Engineer: One leucine stands out at this site, set in a target helix and ringed by binder side chains. It belongs to a bacterial SRPBCC family protein, possibly shown here as a single domain, and the design against it is a helical minibinder of 93 residues.

The target sequence is: MTINVNVDLGYEFEVKAGIKEVFDVLSDIPVAASHYPKVDKLVDLGKDTFRWEFEKIGIAQFHLQTIFACKYASNRAKGTINWTPVKGEGNGLIEGGWKLTDKKKSTKIVLSLTGELTLPVPGLLKMVITPLVKSEFEKMTDQWVANLSKRFGGEV

The starting binder is: NNPLAFLTDYASRGANGETSGGETPSERVESAIRRLDMLARSLTDVIQAEEAAGNEENAEEVEFMREMLAHVPAVRVELLRLLREARERDAAQ

Analyst: That leucine is the target's L124, part of a hydrophobic stretch with L125, M127, V128 and L132 that faces binder helices 2 and 3. Binder helix 1 meets a target strand at I57, G58 and I59, and the site also includes the charged K38, E55 and E136. Every structure and binding outcome we discuss comes from computation, with no experiment behind it. Each mutant is compared with the reference, meaning the best design so far, which is initially the starting binder.

Engineer: In binder helix 2, S42 rests against the target's V128. What does S42M do?

Analyst: Predicted binding is reduced, and the mutant has no reliable placement on the target. Methionine is much longer than serine, so there may be too little room for it where the helices meet.

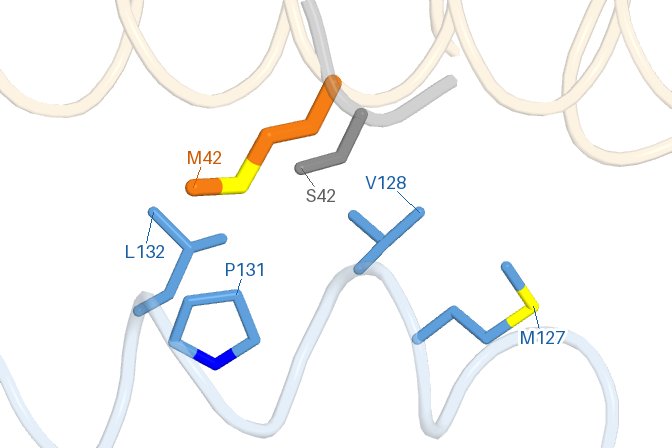
The binder's S42M is shown near target M127, V128, P131 and L132, with the old side chain gray, the new one orange and target residues blue. Here and below, any dashes link polar atoms that lie close in one sampled model; only those that persist from model to model count as bonds in the text.

Engineer: Its neighbor L43 also touches the target's V128. How does L43Y fare?

Analyst: It gives weaker predicted binding. The modelled complex is too uncertain to assign tyrosine any contacts, but a bulky ring with a hydroxyl may suit this nonpolar spot less well than leucine.

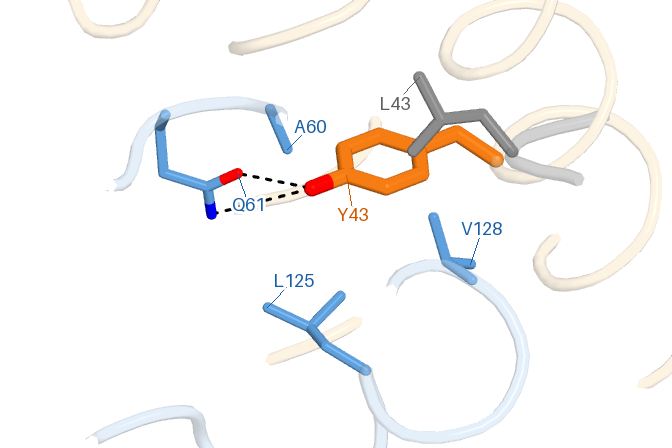
The binder's L43Y appears with target A60, Q61, L125 and V128.

Engineer: Take R13I and R35E together. R13, in binder helix 1, grazes the target's E55. R35, in helix 2, lies against target L132 and forms a salt bridge with E136, though it is near the like-charged K38.

Analyst: Predicted binding is reduced, with no dependable pose. Glutamate at 35 could trade attraction to the target's E136 for repulsion, but the effects of the two replacements cannot be separated.

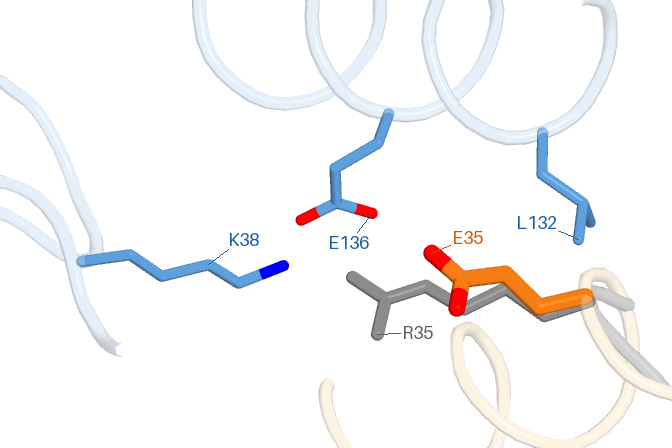
R35E is shown by target K38, L132 and E136, with the mutant laid onto the reference pose.

Engineer: E50, further along binder helix 2, contacts the target's L124. What about E50I?

Analyst: Predicted binding is weaker, and where the binder sits becomes unclear. Isoleucine beside leucine is a reasonable chemical match, so the contacts do not explain this result.

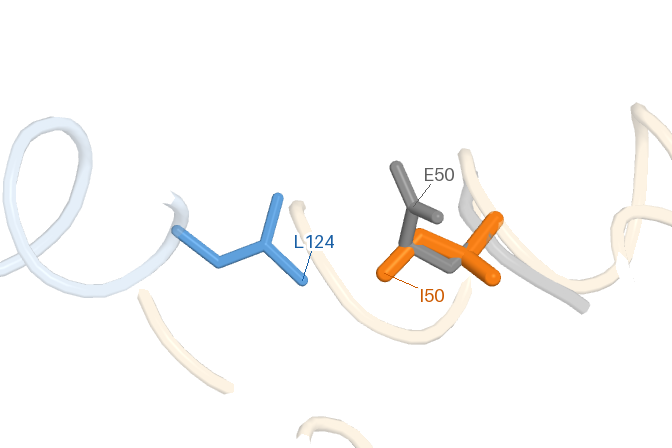
E50I is shown beside target L124, with the mutant overlaid on the reference pose.

Engineer: M68, in binder helix 3, only brushes the target's I59 and L125. What happens with M68I?

Analyst: The replacement reduces predicted binding and leaves no trustworthy view of the interface. Isoleucine branches close to the backbone and may fit this helix less easily than flexible methionine.

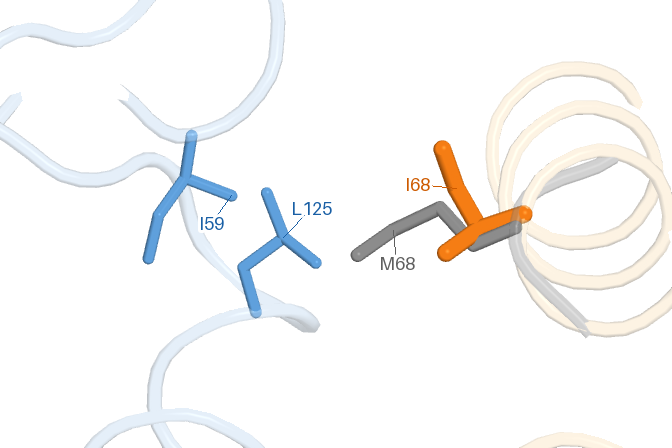
M68I appears near target I59 and L125, with the mutant placed in the reference pose.

Engineer: Back to the binder's L43, against target V128. What does L43Q give?

Analyst: Weaker predicted binding, without a settled pose. Glutamine and tyrosine differ greatly in shape, yet both add a polar group, which suggests that this position prefers a plain aliphatic side chain.

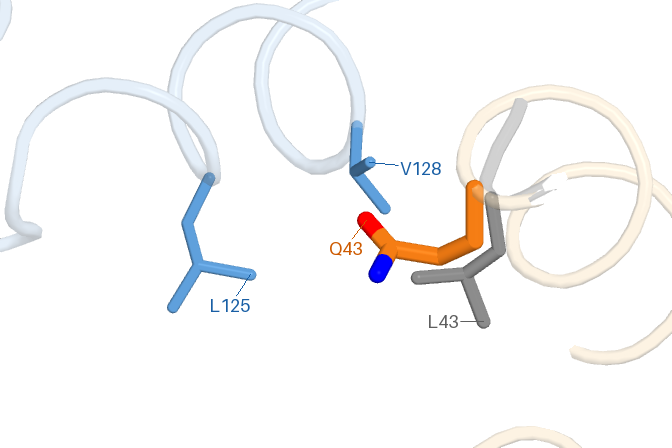
L43Q is drawn with target L125 and V128, the mutant superimposed on the reference pose.

Engineer: L39, a turn earlier in binder helix 2, also leans on the target's V128. How does L39R compare?

Analyst: Predicted binding is reduced. Arginine's contacts cannot be read with confidence, but putting a charge against a hydrophobic surface probably costs it hydration with little in return.

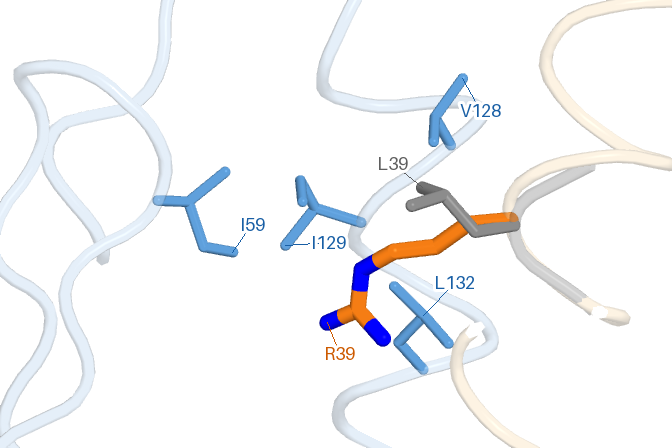
L39R is shown among target I59, V128, I129 and L132, with the mutant laid onto the reference pose.

Engineer: Suppose Y10D accompanies R35E. Y10, in binder helix 1, lightly touches target K38 and E55, while R35 has its contact with target L132 and its bridge to E136.

Analyst: The pair makes predicted binding weaker, and no convincing complex emerges. New acids near the target's E55 and E136 may be repelled. R35E is common to both double mutants so far, which makes it a suspect, but neither isolates it.

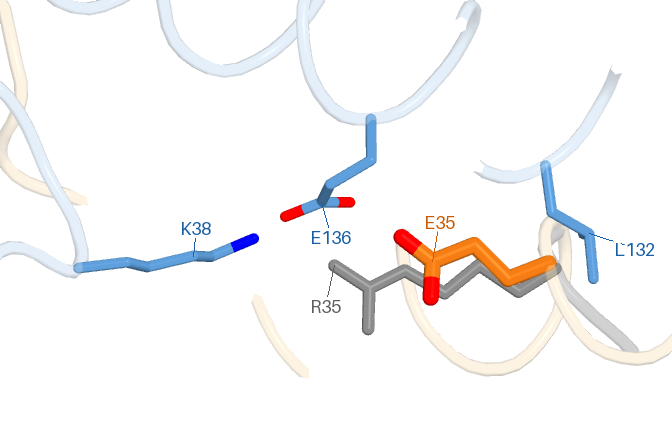
R35E from this pair appears with target K38, L132 and E136, overlaid on the reference pose.

Engineer: E61, in binder helix 3, touches the target's L124 and hydrogen-bonds to its backbone. What follows from E61L?

Analyst: Predicted binding is reduced, so the starting binder remains the reference. The mutant's placement is uncertain, but a leucine side chain cannot make that hydrogen bond, which may help position helix 3.

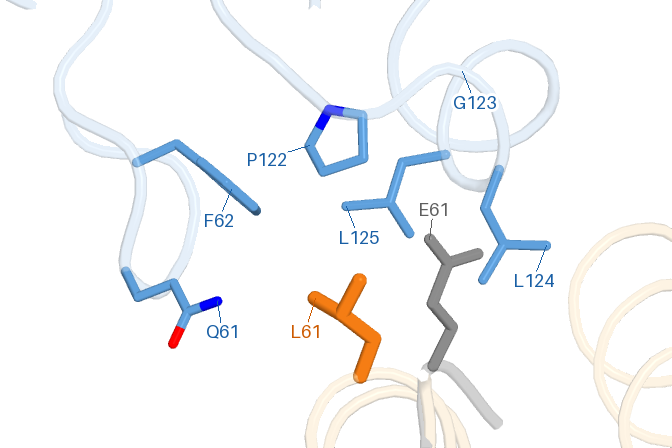
The binder's E61L is shown near target Q61, F62, P122, G123, L124 and L125.

Engineer: F6, in binder helix 1, lies along the target strand at I57, G58 and I59. What does F6W do?

Analyst: Predicted binding is greatly improved, and this mutant becomes the reference. W6 keeps those contacts and adds a hydrogen bond to the backbone of target G58. The indole probably suits the strand because it offers both a broad face and an NH donor where glycine leaves the backbone accessible. Elsewhere, binder E23 gains a salt bridge with target K38, and binder E61 reaches target G123.

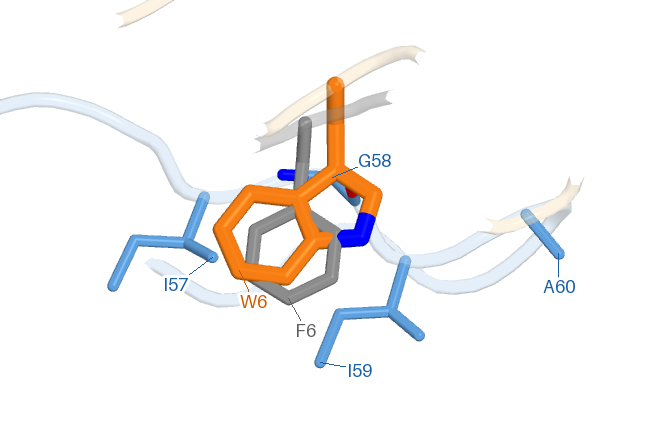
The binder's F6W appears beside target I57, G58, I59 and A60.

Engineer: With W6 in place, consider M38V plus M65F. In this reference, M38 in binder helix 2 touches target P131 and S135, and M65 in helix 3 touches target L124 and L125.

Analyst: Predicted binding is stronger, and both replacements are carried forward. V38 keeps its predecessor's partners and adds target L132, while F65 likewise adds target V128. Binder S42 gains hydrogen bonds to the backbone of target M127 and V128. Binder R34 loses its close like-charge approach to target K139, and binder E61 loses its G123 contact. A smaller residue on one helix and a larger one on the other may seat the binder more snugly, though neither can be credited alone.

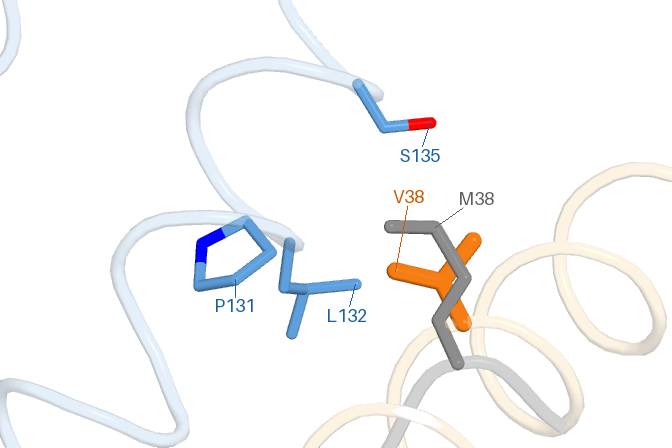
The binder's M38V is shown with target P131, L132 and S135.

Engineer: The binder's Y10 now hydrogen-bonds to the target's E55. What is the effect of Y10F?

Analyst: Predicted binding is improved, so F10 joins the reference. The hydrogen bond goes with the hydroxyl, the ring rests on target K38, and binder E23 picks up a contact with target P37. Packing against the lysine may be worth more here than a polar bond that competes with water.

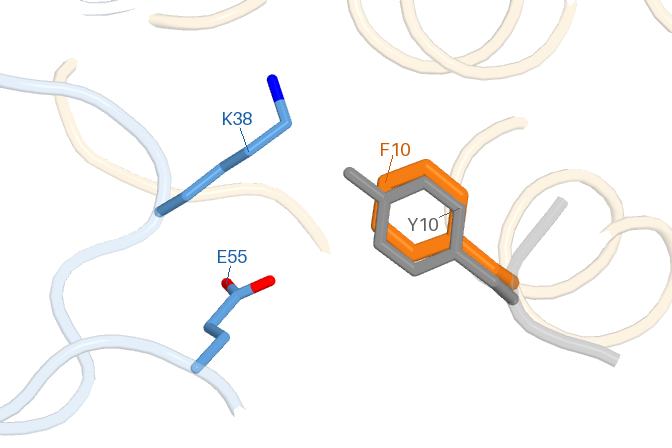
The binder's Y10F appears with target K38 and E55.

Engineer: S20, in the loop after binder helix 1, hydrogen-bonds to the backbone of target K38. What about S20R?

Analyst: That mutant has weaker predicted binding and is set aside. R20 contacts target D40 and forms salt bridges with D40 and E55, but the backbone bond is gone. Bridges from a long, flexible side chain may not make up for a short link that holds the loop close.

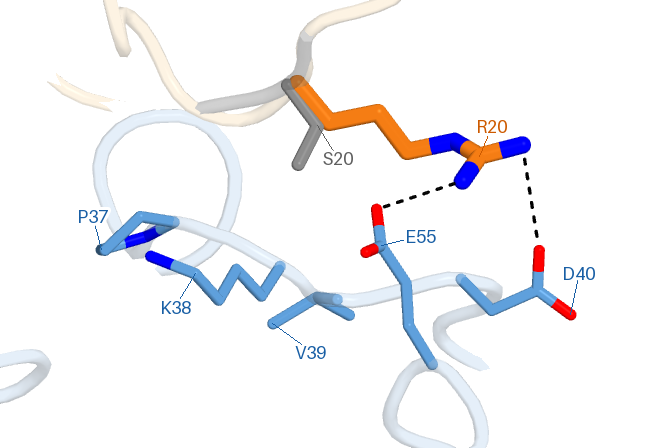
The binder's S20R is drawn near target P37, K38, V39, D40 and E55.

Engineer: E23, in the same binder loop, touches target P37 and pairs with K38, while R28 in binder helix 2 pairs with target E55. How do E23A and R28M do together?

Analyst: Predicted binding is sharply reduced, and the binder has no credible docking position. Neither new side chain can form a salt bridge, so the lost charge pairing is a likely cause, with each replacement's share unknown.

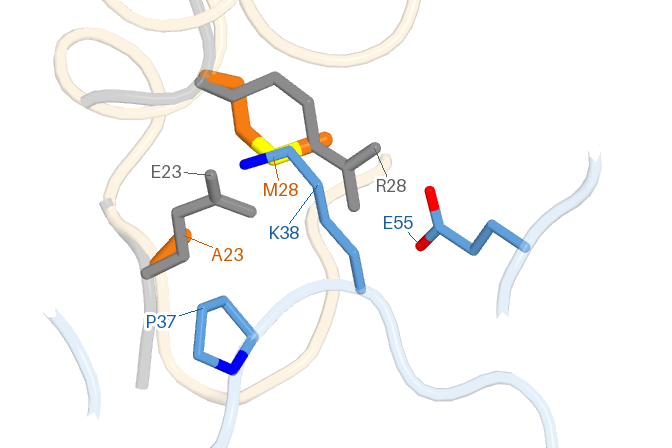
E23A and R28M are shown by target P37, K38 and E55, with the mutant laid onto the reference pose.

Engineer: The binder's W6 covers target I57, G58 and I59. What happens with W6I?

Analyst: Predicted binding is far weaker. There is no reliable pose to inspect, but isoleucine is probably too small to span the strand as the indole does.

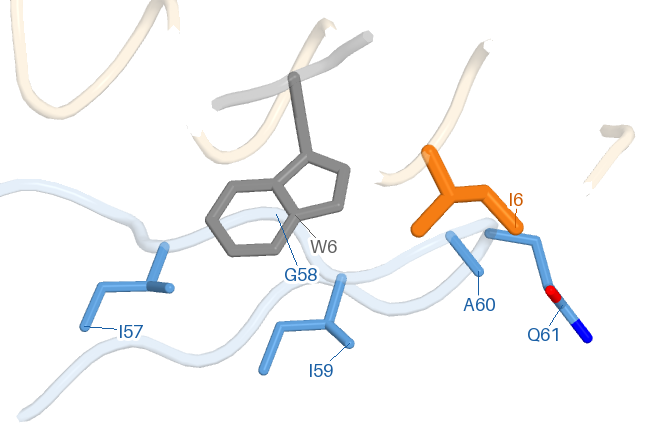
W6I appears along target I57 through Q61, with the mutant overlaid on the reference pose.

Engineer: And W6Y, replacing the same tryptophan on that strand?

Analyst: Predicted binding is greatly reduced, so W6 stays. Y6 touches target K56, I57 and G58 and hydrogen-bonds to the K56 backbone, but no longer reaches I59. Since phenylalanine, isoleucine and tyrosine all trail tryptophan, the size and shape of the indole seem to matter beyond simply having a ring or a donor.

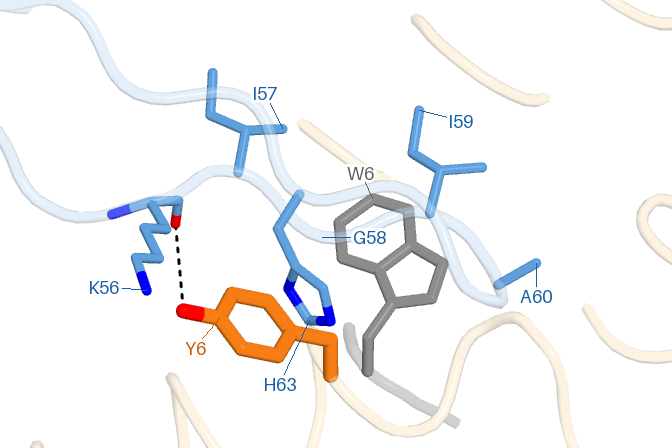
The binder's W6Y is shown with target K56, I57, G58, I59, A60 and H63.

Engineer: Consider R28K with F65M. Binder R28 bridges to target E55, and binder F65 sits against target L124, L125 and V128.

Analyst: Together they make predicted binding much weaker. K28 keeps the bridge, but M65 touches only L124 and L125. Binder E23 also loses target P37 and K38, and binder V38 loses target S135. These conservative replacements may shift the binder enough to loosen other contacts. The result fits a preference for F65 without separating it from the change at 28.

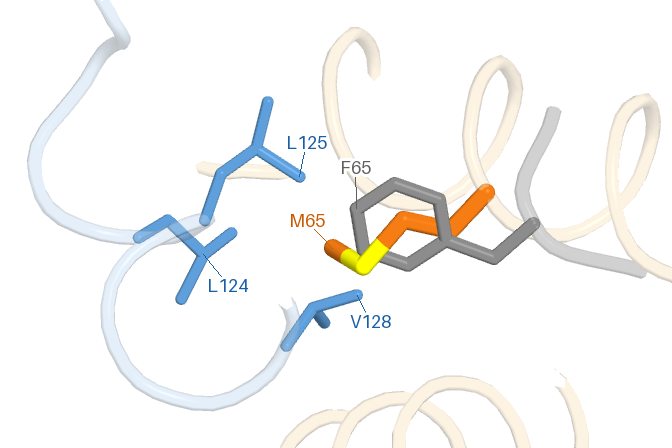
The binder's F65M appears beside target L124, L125 and V128.

Engineer: G21, in the binder loop, hydrogen-bonds through its backbone to the target's N147. What does G21Q do?

Analyst: Predicted binding is reduced by a large margin, and the modelled arrangement is unreliable. Glycine may allow a backbone turn or a close approach that glutamine cannot manage.

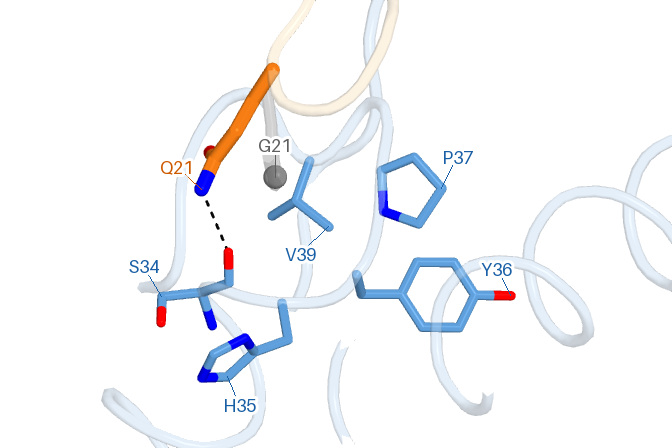
The binder's G21Q is shown near target S34, H35, Y36, P37 and V39.

Engineer: Which design ranks highest overall?

Analyst: The one carrying F6W, Y10F, M38V and M65F. Its predicted binding is far stronger than the starting binder's, and its interface is modelled with confidence.

Its sequence is: NNPLAWLTDFASRGANGETSGGETPSERVESAIRRLDVLARSLTDVIQAEEAAGNEENAEEVEFFREMLAHVPAVRVELLRLLREARERDAAQ

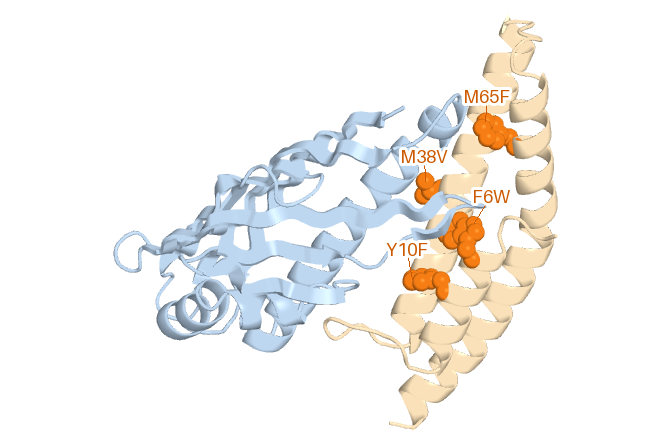
The whole final complex is shown with the target pale blue, the binder pale orange and the side chains that differ from the start as orange spheres.

Engineer: What does this target want from a binder?

Analyst: At the target strand from I57 to I59, the predictions clearly favor tryptophan at binder position 6. Against the target's hydrophobic helix, they favor leucines at binder positions 39 and 43, a small serine at 42, and V38 with F65 as a pair. Around target L124 they prefer the binder's E50 and E61 to the hydrophobic alternatives tried, with E61 supplying a hydrogen bond to the backbone.

Near target K38 and E55, the predictions favor phenylalanine at binder position 10, a loop that keeps the small S20 and G21, and complementary charges from E23 and R28. Binder R35 similarly complements target E136, although the evidence for all these charges comes from double mutants. They argue against shrinking W6, enlarging S20, G21 or S42, branching at 68, putting polar or charged side chains at 39 or 43, and removing the existing salt bridges.